# Side chains at a minibinder's interface with a Tenacibaculum TonB-dependent receptor

A loop tyrosine, paired with a leucine and flanked by acidic residues, was the landmark of this site on a TonB-dependent receptor from Tenacibaculum. The binder was an 80-residue minibinder. All structures and binding effects described here were computed, and only experiments could confirm them.

Target sequence, possibly a single domain of the receptor: MFKKTPFFFLMIFSVALSAQISLKGKVYDEYLDPLPNVSIKSLQSTAATTSTSAGDFTLIIARKLPCIIQVSATGHKKEVIQIKSLDQELNIVLKELK

Starting binder: SDDNDEGRVRIEPVGGDRIRVEVEVLPSGRRFSVEFPAKPSELREVIVGIKKKHLFFLVVLKNKSIKYIFNEKGEVTVQQ

Predicted structure:
């Protein structure tokens, strides 16, 4: 009676694949120049990404809103942002540390 | 710091698929305006910032953005 394990794995795998969304946006400094290499992390999962040389990012998370993200870069103040909808792409401005 | 400046933003369509954005910086009352080709449906966001006595407009459109930089003399530079 040792046949129960394979069916269990297939159910878990199917649920995970059906529940993802993309958070897309762009990060800027206070001069409104794009910021590269900015860390964008979900505070509710292990999802993380880094902004491109053009300041663009795409963060893949589970389909569950609202979600909370942390945006950080060297020399800038950390921002914690609640995302309530995906109606528009995100535009995030980071302030310099002083 | 200059980070605490406040402003009023006014956005209005001005015939021929053009949009005008005016910013009044408070408390000084200085006004800055830009006009660009766009349909109202293409405008996503206007972001305004002040740093080191320069005023920055970032106009975010559906498929592009336009940055305007006003120096202390009110002279504008445009970046696309």

The target's loop ran through E30, Y31, L32 and D33, with Y28, N91 and V93 on nearby strands and Q88 and E96 in other loop segments. The binder faced it mainly with strands 4, 5 and 6. Each mutant was made from the incumbent, the best design up to that point, and compared with it.

## Around the target's Y31

What F56W produced was weaker predicted binding. On binder strand 5, F56 had rested against the target's Y31 and L32, whereas the tryptophan mutant could not be placed reliably on the target. The larger ring may not have fitted beside the loop, although there were no dependable new contacts to confirm this.

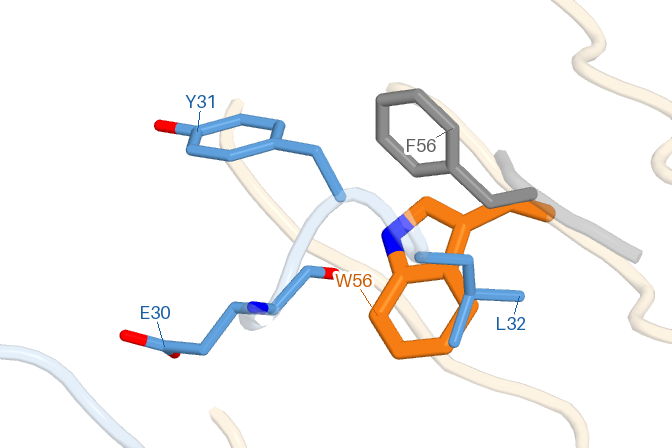
F56W beside the target's E30, Y31 and L32, with the old side chain in gray, the new one in orange and target residues in blue. Each close-up shows one of several predicted models, with close polar atoms joined by dashes; the description keeps to bonds found in a majority of the models.

The K53R mutant was predicted to bind about as strongly as the incumbent. Neither lysine nor arginine made a lasting contact with the target from this binder loop position, so the exchange presumably had little to act on. K53 was retained.

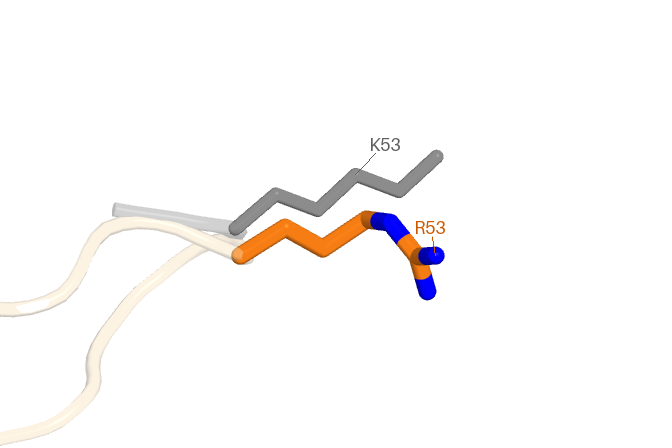
K53R on the binder, with no target residue near enough to be drawn.

The modeled complex suggested that K52R left binding essentially unchanged. The binder's loop lysine had both leaned on the target's Y31 and hydrogen-bonded to it, while arginine kept only the packing. That hydrogen bond therefore seemed to be worth little, and the starting design remained the incumbent.

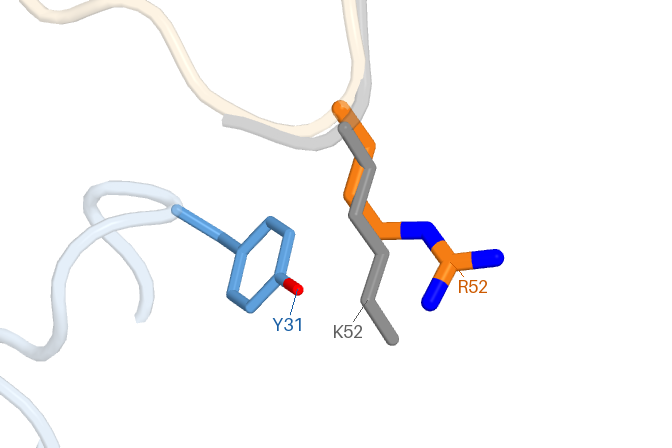
K52R next to the target's Y31.

The binding outlook for K67Y was computed to be strongly negative. From strand 6, K67 had hydrogen-bonded to the backbone of the target's Y31, lain against L32 and formed a salt bridge with D33. With tyrosine, no trustworthy bound arrangement emerged. Lysine offers a flexible hydrocarbon stem and a charged tip, a combination that a rigid, neutral ring probably could not replace.

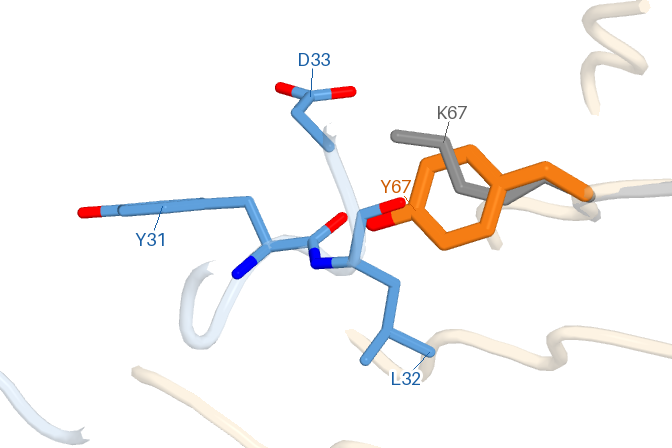
K67Y laid onto the earlier design's pose, with the target's Y31, L32 and D33.

## Binder strands 4 and 5 across the site

What I47L produced was tighter predicted binding, and this mutant became the incumbent. On strand 4, isoleucine had packed against the target's L32 and N91, and leucine kept both while also reaching Y28. Moving the side chain's branch one carbon outward apparently suited the shape of this patch. The binder's K52 lost its hold on Y31 at the same time, another sign that its contacts were dispensable.

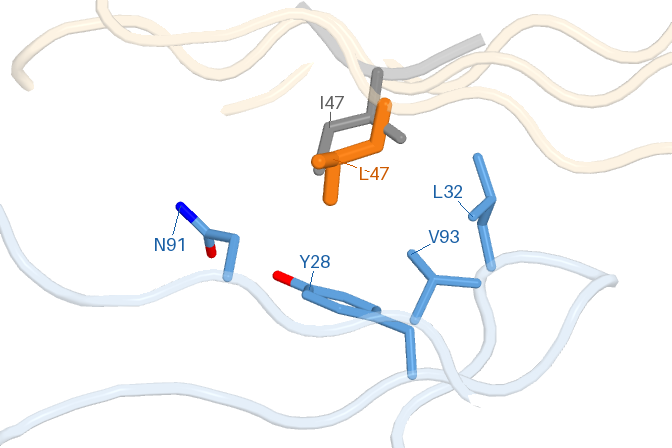
I47L among the target's Y28, L32, N91 and V93.

Assessed against the new incumbent, K51R was predicted to bind less strongly and was dropped. K51, on strand 4, had lain along the target's E30 and Y31 and formed salt bridges with E30 and E96. Arginine preserved the packing and the E96 bridge, and both it and the binder's K52 gained hydrogen bonds to Y31. However, it lost the E30 bridge and brought its positive charge near the target's K98, which plausibly outweighed those gains.

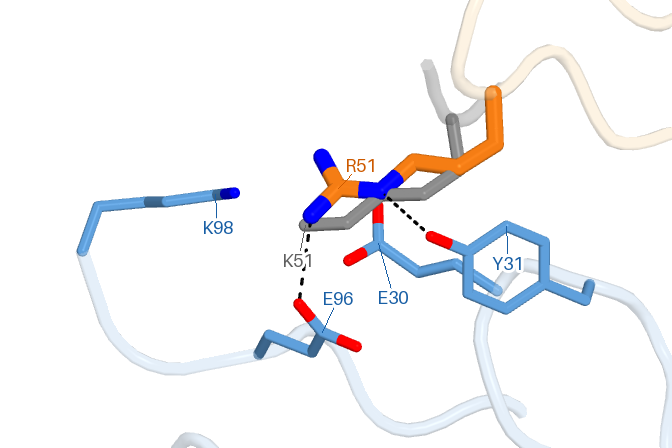
K51R with the target's E30, Y31, E96 and K98.

Modeling suggested that F56W, now made alongside L47, loosened binding greatly. Phenylalanine's packing against the target's Y31 and L32 again gave way to a complex too uncertain to interpret. The change on strand 4 had evidently done nothing to accommodate tryptophan, and F56 stayed.

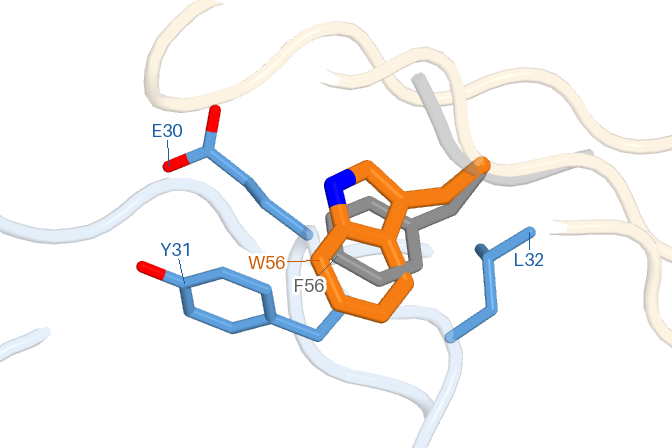
F56W in the L47 background, near the target's E30, Y31 and L32.

For E45D, the predicted binding outlook was positive, and the mutation was carried forward. Glutamate and aspartate at this strand 4 position each hydrogen-bonded to the target's N91, so the contacts did not explain the gain. One possibility was that the shorter side chain gave up less freedom of movement in making the same bond.

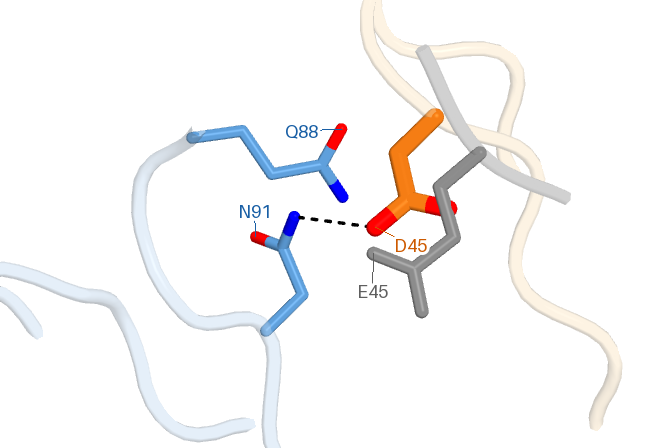
E45D with the target's Q88 and N91.

## The surface around the target's L32 and Y28

What F56I produced, relative to the incumbent carrying D45 and L47, was weaker computed binding. Isoleucine still packed against the target's Y31 and L32, and the binder's K67 even gained a hydrogen bond to the L32 backbone. The contacts alone thus gave no reason for the loss. A flat phenyl ring may simply have matched the loop better than either a smaller branched side chain or a bulkier indole.

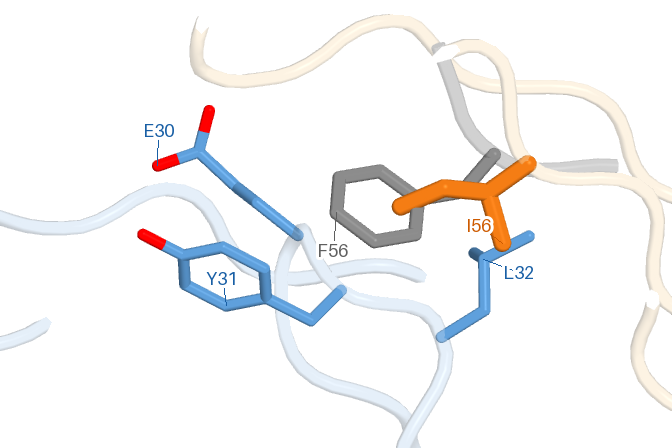
F56I facing the target's E30, Y31 and L32.

The double mutant F56H+K67S was predicted to bind far less strongly than the incumbent. Histidine stayed against the target's L32 but exchanged packing on Y31 for a hydrogen bond to its backbone. Serine made no consistent contact, forfeiting lysine's links to the Y31 backbone and D33, and the binder's K51 also lost its salt bridge with the target's E96. Other replacements at each position had been unfavorable alone, so both mutations may have contributed, in unknown shares.

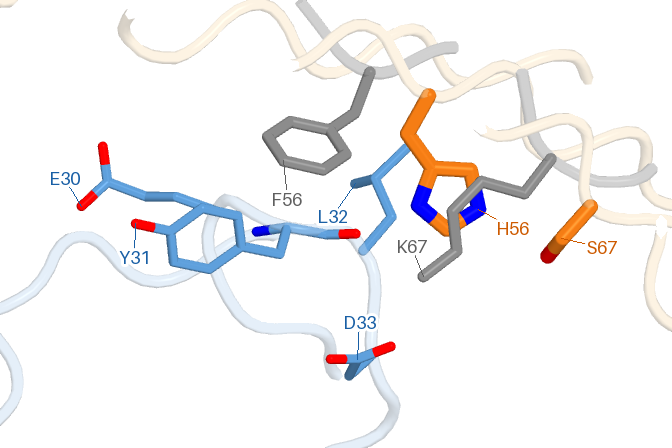
F56H+K67S along the target's E30, Y31, L32 and D33.

The modeled complex indicated that L58A loosened binding, so leucine was kept. From strand 5, L58 had covered the target's Y28 and L32, while alanine only grazed L32. Trimming the side chain to a methyl group probably left this hydrophobic patch poorly filled.

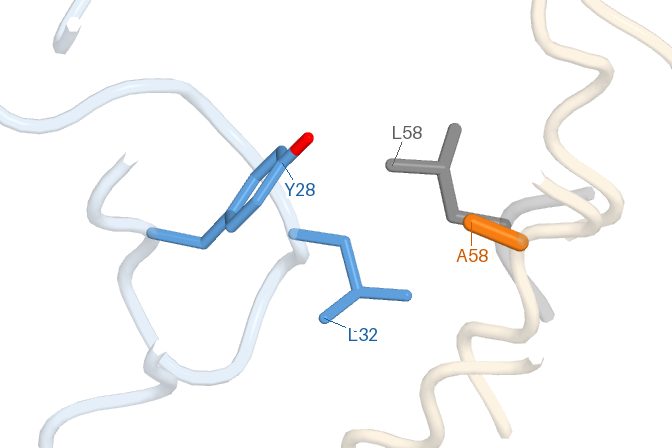
L58A opposite the target's Y28 and L32.

The computed binding outlook for V60I was positive, making this mutant the incumbent. Valine, farther along strand 5, had made no persistent contact, whereas isoleucine just brushed the target's Y28 and N91. Its extra carbon may have extended the edge of the packed surface, though such light contact offered only a tentative explanation.

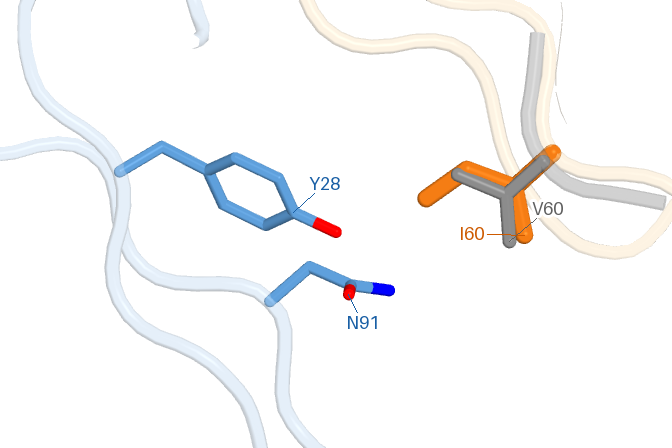
V60I near the target's Y28 and N91.

## The target's acidic residues and loop backbone

What K51Y produced was a fall in predicted affinity, and lysine stayed. Tyrosine still lay against the target's E30 and Y31, but the salt bridges to E30 and E96 and the packing on E96 gave way to a hydrogen bond with E96. The binder's K52 regained its hydrogen bond to Y31 without rescuing the mutant. As with arginine, added hydrogen bonds seemed a poor trade for lysine's pairing with both glutamates.

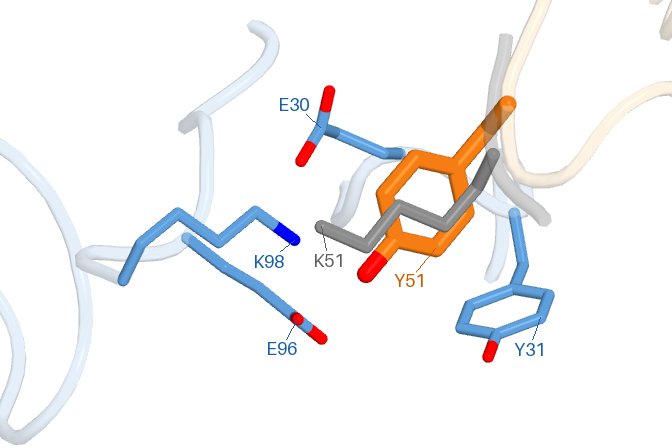
K51Y amid the target's E30, Y31, E96 and K98.

When G49S+F57I was assessed, it was predicted to bind more strongly than the incumbent, and both mutations were adopted. On strand 4, glycine had only skimmed the target's E30 and L32, while serine packed against both and hydrogen-bonded to the E30 backbone. On strand 5, position 57 remained in marginal contact with L32 as either phenylalanine or isoleucine. The visible change in contacts was at serine, but neither mutation was tested alone, so the gain belonged to the pair.

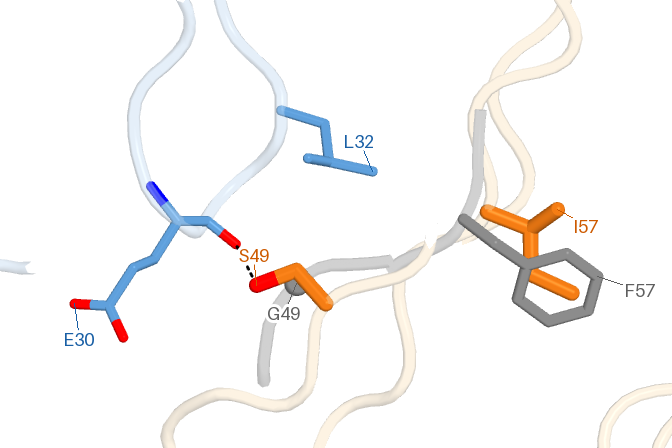
G49S+F57I with the target's E30 and L32.

Modeling suggested that K67E loosened binding severely, and it was discarded. Lysine had again engaged the target's Y31 backbone, L32 and D33, while the glutamate mutant had no credible placement. A carboxylate cannot donate lysine's hydrogen bond and would be expected to repel D33. Loss of the positive tip was common to the tyrosine, serine and glutamate replacements, making it a likely shared cause.

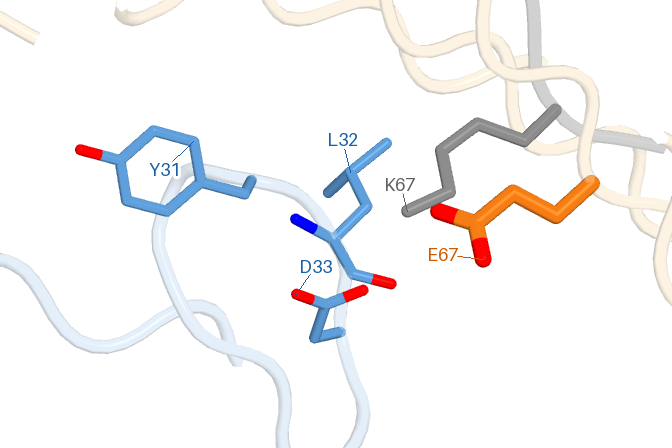
K67E beside the target's Y31, L32 and D33.

For K51N+I60R, the predicted binding outlook was strongly negative, and the incumbent stood. Asparagine made only a hydrogen bond to the target's E30, giving up lysine's packing and its salt bridges with E30 and E96. Arginine replaced isoleucine's light contacts with a salt bridge to the target's E89 and a hydrogen bond to N91. E89 also paired with the binder's R44 but came close to the like charge of the binder's D45. Losing K51 fitted the earlier results at that position, although the separate effect of I60R remained unknown.

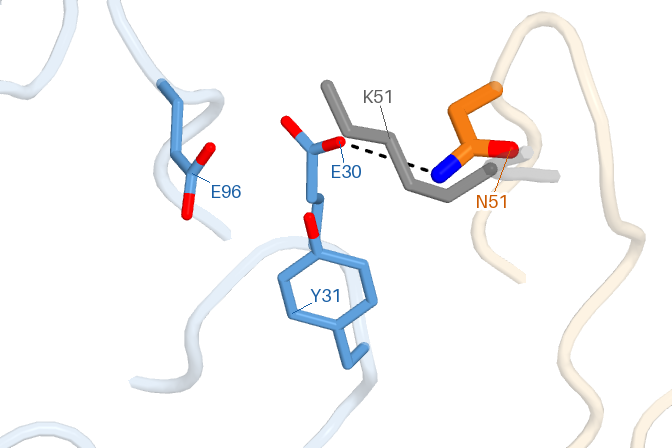
K51N with the target's E30, Y31 and E96.

## The interface as a whole

The best design was the G49S+F57I mutant, which differed from the start by E45D+I47L+G49S+F57I+V60I. It was predicted to bind far better than the starting binder, and its interface was modeled with confidence.

Final binder: SDDNDEGRVRIEPVGGDRIRVEVEVLPSGRRFSVEFPAKPSELRDVLVSIKKKHLFILVILKNKSIKYIFNEKGEVTVQQ

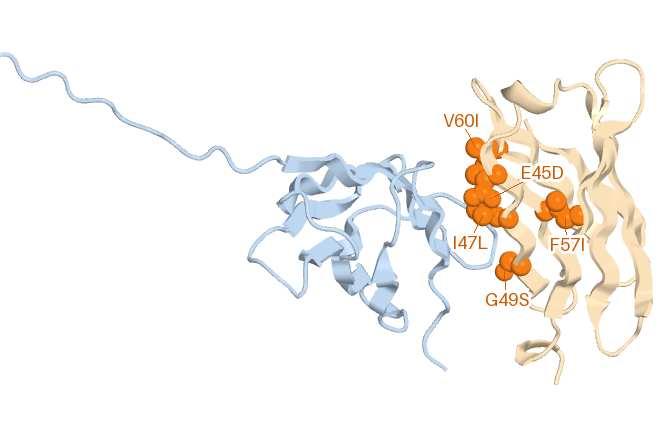
The whole final complex, with the target in pale blue, the binder in pale orange and side chains that differ from the start as orange spheres.

The predictions favored closely fitted hydrophobic side chains around the target's L32: phenylalanine at binder position 56 against Y31, and leucines at 47 and 58 reaching Y28. They also favored lysine at binder positions 51 and 67, the former pairing with the target's E30 and E96, the latter with D33 and the Y31 backbone. Toward the target's N91, they preferred the shorter aspartate at binder position 45 and isoleucine over valine at 60. Serine at 49, bonded to the target's E30 backbone, was favored in combination with isoleucine at 57.

Binder loop positions 52 and 53 accepted arginine with no clear predicted effect. The predictions argued against replacing either K51 or K67, even with arginine at 51, against exchanging F56 for a bulkier or nonaromatic side chain, and against shortening L58.